The target is a DUF7768 domain-containing protein.

Target sequence: MQLYKTEANMIRVIVETPFKGATPEEQDANIEYARACAHDCIVNHQEAPFLSHLLYTQKGILDDAIQGERQLGIDAGLVWGTVAEATIVYTDRGVSQGMQYGILNAINANRPIFYRSLGHK

Starting nanobody, numbered sequentially along the chain: QVQLQESGGGVVGPGGSLRLACAFSGRTDSITILAWFRQTPGEERDFVAAIIIPLDLISYGDFVEGRFTITRDNAKNTVNLQMNFLKPEDTADYYCAAQTSEGRYGEGFYWGQGTQVTVSS

This is the structural model for those sequences.
């Protein structure tokens, strides 16, 4: 087996998508959307995406409903933000309060922000 | 290619008001973010306020506490910052900034040259 080499031209990005839904079904749809956005970053844009809702909010990792754990997830995501070269906001399912916070963090960090859609017209 | 020039800085007593203006020119149709930042010597820039055009969203830094208002005048190609109830800690160089949809990864904002605000007792 040959070891894979790092793609030198891939850009680290923070990806903003919604997570919390009014129903479990809406939340599941947001997670599926996040996966599609991650796919778009990798396949179509040569980006190495980080989406906190595809890691930190997974069962057994952190729970937003437990006091203190929401802040820990936010703090961990901000650490990833320090090495990111851009923030990508996917707008097809609206812009939640959590996404707005991520946008403000990117602005404060002088990180460029790009807005995308998966092609919904 | 956006050029920005600030005006309206000056000296004011505590509790006073100032109105900063930023004139922008060039590819104004491509602007996606208009913002104000401030900086004191030897410190990192602080986020003051932003208009995030694709989202129709206005956001402020926490220290603003309702005292400042950012507005856009499309007819004059300006973004303004109304600053009320000024405190000595608001003393800083104030910079307007813009991002465009045509920016590159790793590029931050286009910046003006700054206007000094001094709040002295």

All structures and outcomes here are computational predictions that have not been tested experimentally.

The first variant carries L57Y in the binder's CDR2 and is far inferior by the score to the starting design, which remains the template, the best design so far. L57 rests against Q100 in a target helix, whereas the tyrosine variant cannot be placed on the target with confidence. The larger, more rigid side chain may fit poorly here, although no specific clash can be identified without a reliable pose.

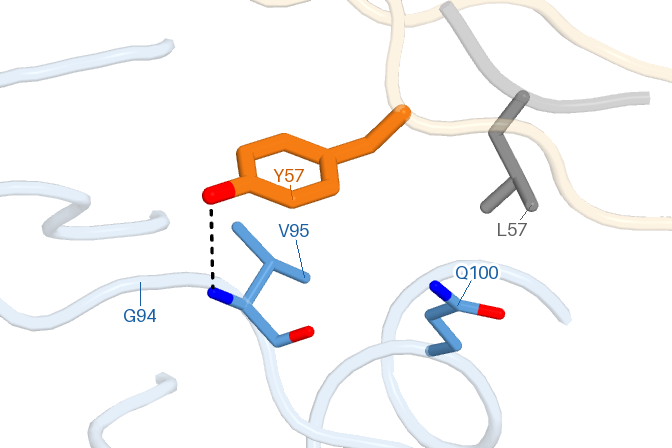
L57Y is shown near target G94, V95 and Q100, with the old side chain in gray, the new one in orange and target residues in blue. In every panel, a dashed line is a polar contact in that particular model; a bond that most other predictions lack is treated as absent in the text.

L57S/R104D, which alters CDR2 and CDR3 together, is superior by the score and becomes the template. The small, polar S57 gives up the leucine's contact with target Q100 and finds no consistent partner. Binder position 104 only grazes target P112 and F114, before and after its charge is reversed. Elsewhere, binder I33 loses contact with target I113, and binder Y105 loses a hydrogen bond to target R116. These losses do not explain the improvement, and neither change can be credited alone.

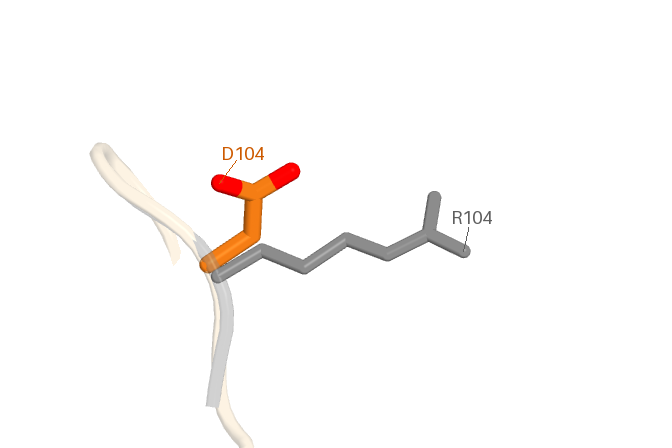
R104D is shown, with no target residue close enough to be drawn.

With P54I/S59Q in CDR2, the design is inferior by the score, and neither change is kept. Isoleucine lies against target Y115, as proline does. Binder Q59 retains the serine's contact with target L104 and reaches far enough to add a hydrogen bond to target Q100. The contacts therefore offer no clear cause for the decline. One possibility is that isoleucine removes the proline's restraint on the loop without reaching any new surface in return.

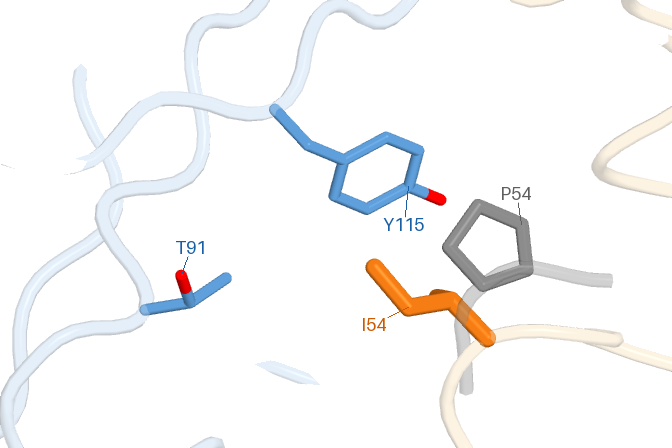
P54I is shown beside target T91 and Y115.

The CDR3 change G106L gives a variant far inferior to the template by the score. G106 forms a backbone-to-backbone hydrogen bond with target E85, and with leucine there is no dependable model of the complex. Such a bond requires the two main chains to approach closely. Glycine probably suits the position because it takes up little room and permits backbone angles that other residues disfavor.

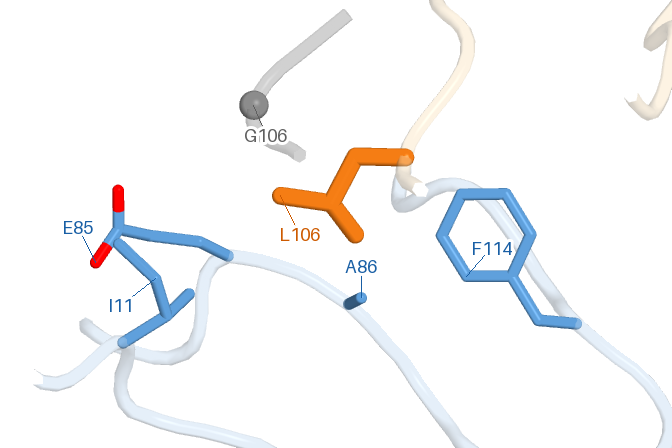
G106L is laid onto the template's pose, with target I11, E85, A86 and F114 drawn.

Q99H, also in CDR3, is far inferior by the score. In the template, Q99 hydrogen-bonds to the backbone of target R111 and I113 and lies against the intervening P112. The histidine variant has no reliable placement. A glutamine amide can donate and accept hydrogen bonds at the end of a flexible arm, and the histidine ring, though also polar, probably cannot present its groups to this stretch of backbone in the same geometry.

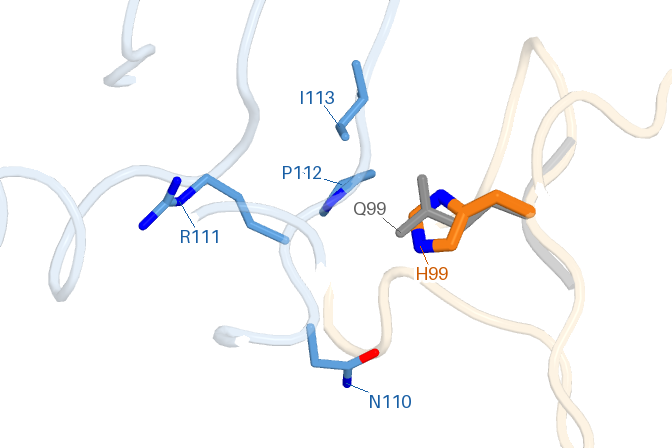
Q99H is overlaid on the template's pose beside target N110, R111, P112 and I113.

Combining a CDR1 change with one in CDR3, I33M/F109L proves far inferior by the score. Beforehand, binder I33 touches target I107, while binder F109 sits against target N110 and hydrogen-bonds to it through its own backbone. Afterward, the binder's position is uncertain. Both replacements are hydrophobic, which suggests that shape matters at one or both sites, but their effects cannot be separated.

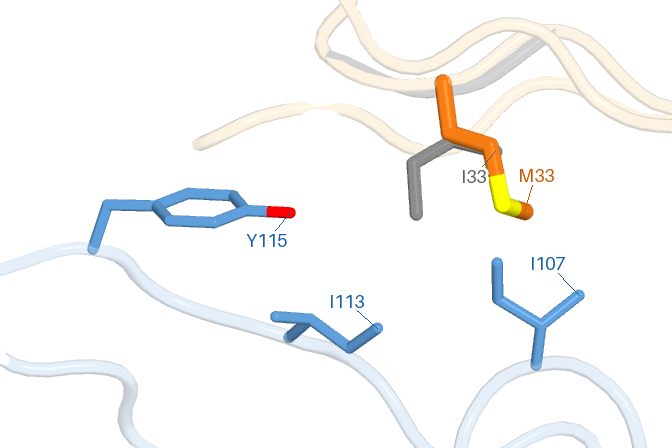
I33M is placed on the template's pose, with target I107, I113 and Y115 drawn.

The CDR2 variant L55M is inferior by the score, so leucine stays. Methionine preserves the contacts with target V95 and I103 and adds target Y115. Binder I33 also regains target I113, and the framework engages target N108 through packing by F37 and a backbone hydrogen bond from F47. These additions do not account for the result. The cost of ordering a more flexible side chain may contribute.

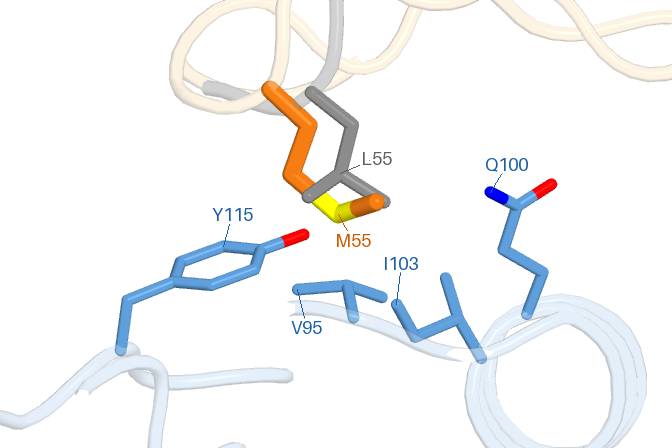
L55M is shown among target V95, Q100, I103 and Y115.

G103R in CDR3 is superior by the score and joins L57S/R104D in the template. Glycine and arginine each make only marginal contact with target F114, so the interface gives no direct explanation. Arginine might restrict the loop's motion or complement the negative charge of the binder's adjacent D104, but both ideas are conjecture.

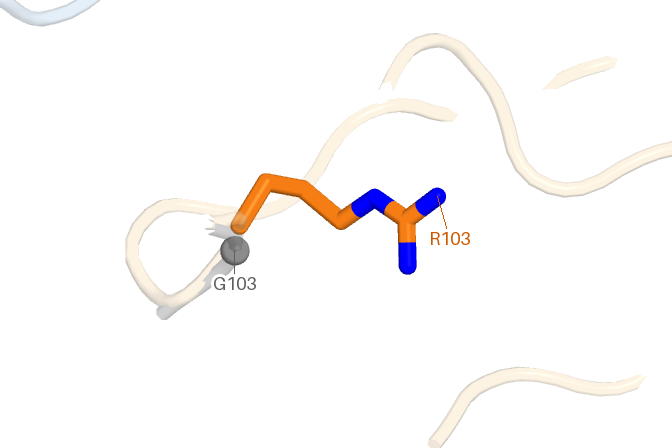
G103R is shown, with no target residue near enough to appear.

On its own, S59Q leaves the design about level with the template by the score and is not adopted. Serine brushes target L104, while glutamine extends to target Q100, I103 and L104 but meets each only lightly. Binder I52 and L55 both gain contact with target Y115, to no evident benefit. This neutral result points to P54I as the likelier liability in P54I/S59Q, although the template has changed in between.

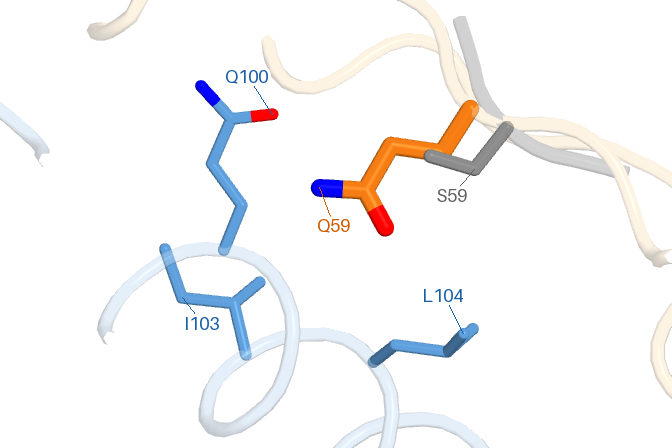
S59Q is shown alongside target Q100, I103 and L104.

By the score, the CDR3 variant Y105H is far inferior. Y105 nestles among target I11, V13, E47, A86 and F114 and forms a hydrogen bond with E47. Histidine keeps a bond to E47 but loses the packing, and the backbone bond between binder G106 and target E85 disappears as well. A renewed contact between binder I33 and target I113 does not compensate. The larger, more hydrophobic tyrosine ring appears to fill this mostly nonpolar patch and to hold the neighboring backbone in place.

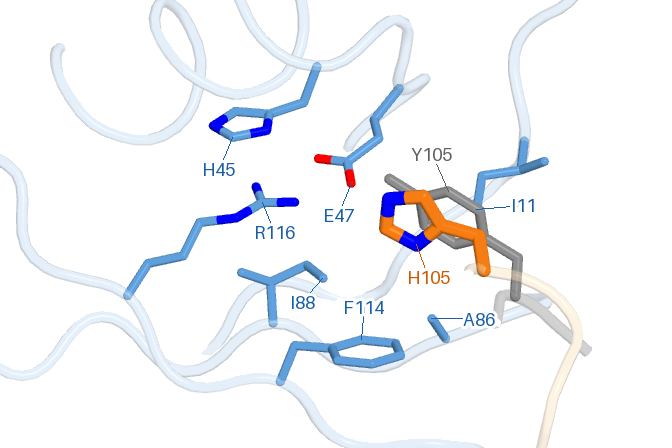
Y105H is shown with target I11, H45, E47, A86, I88, F114 and R116.

The paired CDR3 changes Y105R/F109W are far inferior by the score. In the template, Y105 occupies the patch around target E47, and F109 lies against target I107 and N110 with its backbone bonded to the latter. No trustworthy pose emerges for the variant. Arginine could in principle pair with target E47, but it lacks the ring that covers the surrounding hydrophobic residues. Either change could be responsible.

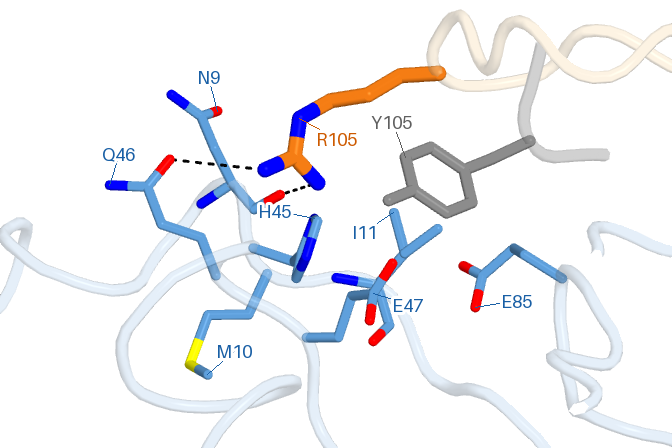
Y105R is shown with target N9, M10, I11, H45, Q46, E47 and E85.

F109W alone is also far inferior by the score. The phenylalanine's contacts with target I107 and N110 give way to an uncertain placement of the whole binder, so tryptophan is enough to disrupt the predicted complex. Its fused rings may be too bulky for this site at the end of the target helix. The separate effect of Y105R remains unknown.

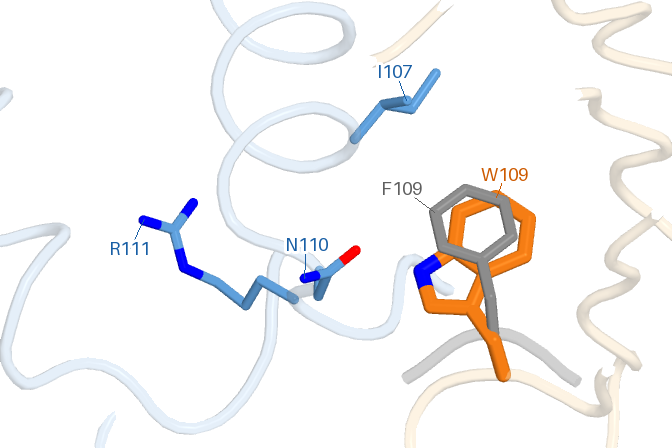
F109W is shown next to target I107, N110 and R111.

A variant with I52F/F109Y, spanning CDR2 and CDR3, comes out far inferior by the score. Both original residues touch target I107, with F109 also engaging target N110, and the altered binder cannot be positioned reliably. Enlarging two side chains that share a partner may crowd it, although neither change is isolated. Leucine, tryptophan and tyrosine at binder position 109 all occur in far inferior variants, consistent with a close fit for phenylalanine.

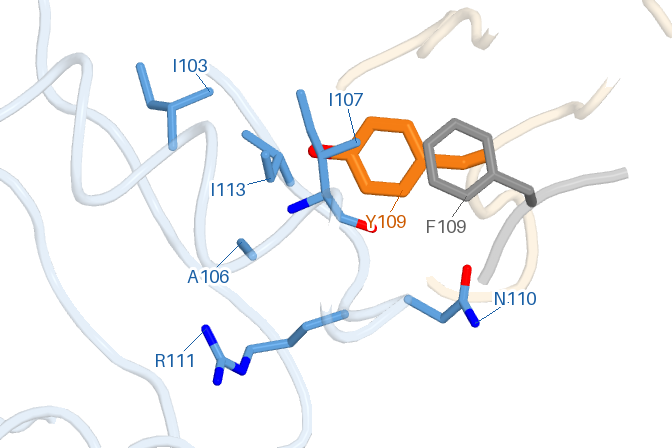
F109Y is shown with target I103, A106, I107, N110, R111 and I113.

P54W in CDR2 makes the design superior by the score and is carried forward. Proline contacts only target Y115, whereas tryptophan spans target V89, I103 and Y115, bridging strand and helix residues. Binder I33 picks up target I113 and binder L55 picks up target Q100, while framework F47 loses target N108. The broad indole probably helps by covering hydrophobic surface that neither proline nor isoleucine reaches, enough to offset any loss of loop rigidity.

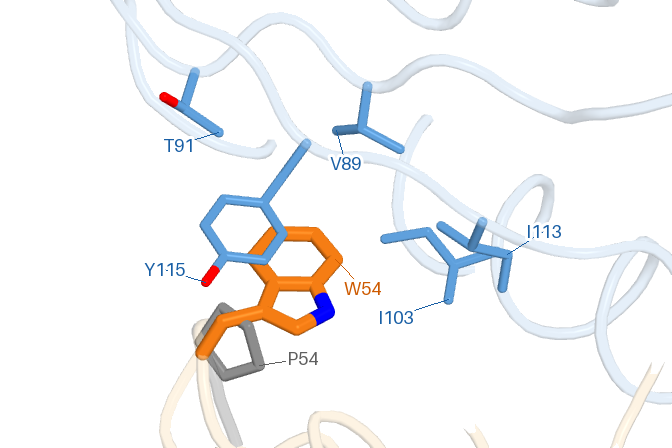
P54W is shown among target V89, T91, I103, I113 and Y115.

Adding S59F in CDR2 yields a variant superior by the score, which becomes the template. Serine meets only target L104, while phenylalanine lies across target Q100, I103 and L104 on one face of the helix. Glutamine reaches the same residues only lightly and brings no gain, so the benefit probably comes from a broad nonpolar ring more than from length alone.

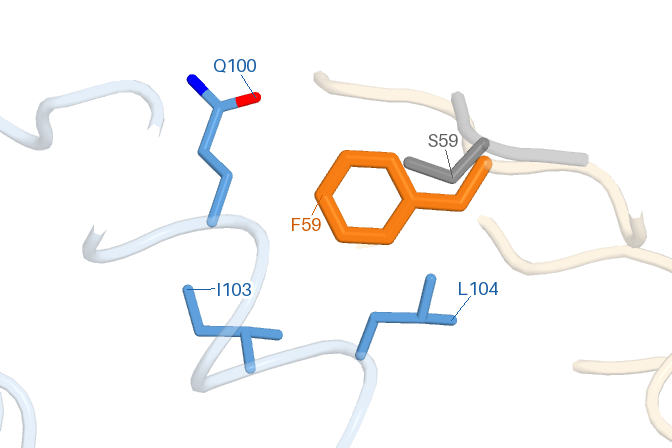
S59F is shown against target Q100, I103 and L104.

The best design overall carries P54W/L57S/S59F/G103R/R104D. It is far superior to the starting nanobody by the score, and its interface is predicted with confidence.

Final sequence: QVQLQESGGGVVGPGGSLRLACAFSGRTDSITILAWFRQTPGEERDFVAAIIIWLDSIFYGDFVEGRFTITRDNAKNTVNLQMNFLKPEDTADYYCAAQTSERDYGEGFYWGQGTQVTVSS

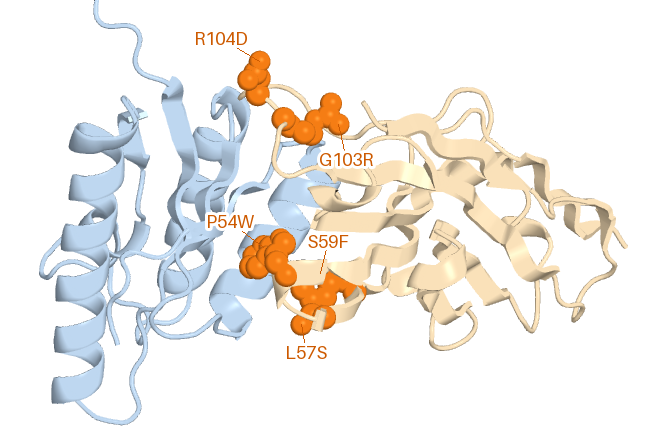
The whole final complex is shown with the target in pale blue, the binder in pale orange and the side chains that differ from the start as orange spheres.

The predictions favor a binder that covers the target's hydrophobic helix face and neighboring strands with aromatic CDR2 side chains. Tryptophan at binder position 54 reaches target V89, T91, I103 and Y115, and phenylalanine at 59 covers target Q100, I103 and L104. Around them, binder L55 meets target V95, binder I33 meets target I113, and framework F37 and F47 rest on target I107, with F47 also touching target L104.

In CDR3, the predictions favor keeping glutamine at 99 to bond with the target backbone, tyrosine at 105 to combine packing with a bond to target E47, glycine at 106 to approach target E85, and phenylalanine at 109 beside target I107 and N110. Binder S57, R103 and D104 belong to the favored design but have little direct contact with the target.

The single changes to avoid are L57Y, Q99H, Y105H, G106L and F109W and, less severely, L55M. P54I, I33M, I52F, Y105R, F109L and F109Y are disfavored only as members of pairs. Added bulk appears to improve predicted binding where a ring finds open hydrophobic surface, as at 54 and 59, whereas every tested variant that replaces one of the four CDR3 anchors is far inferior by the score.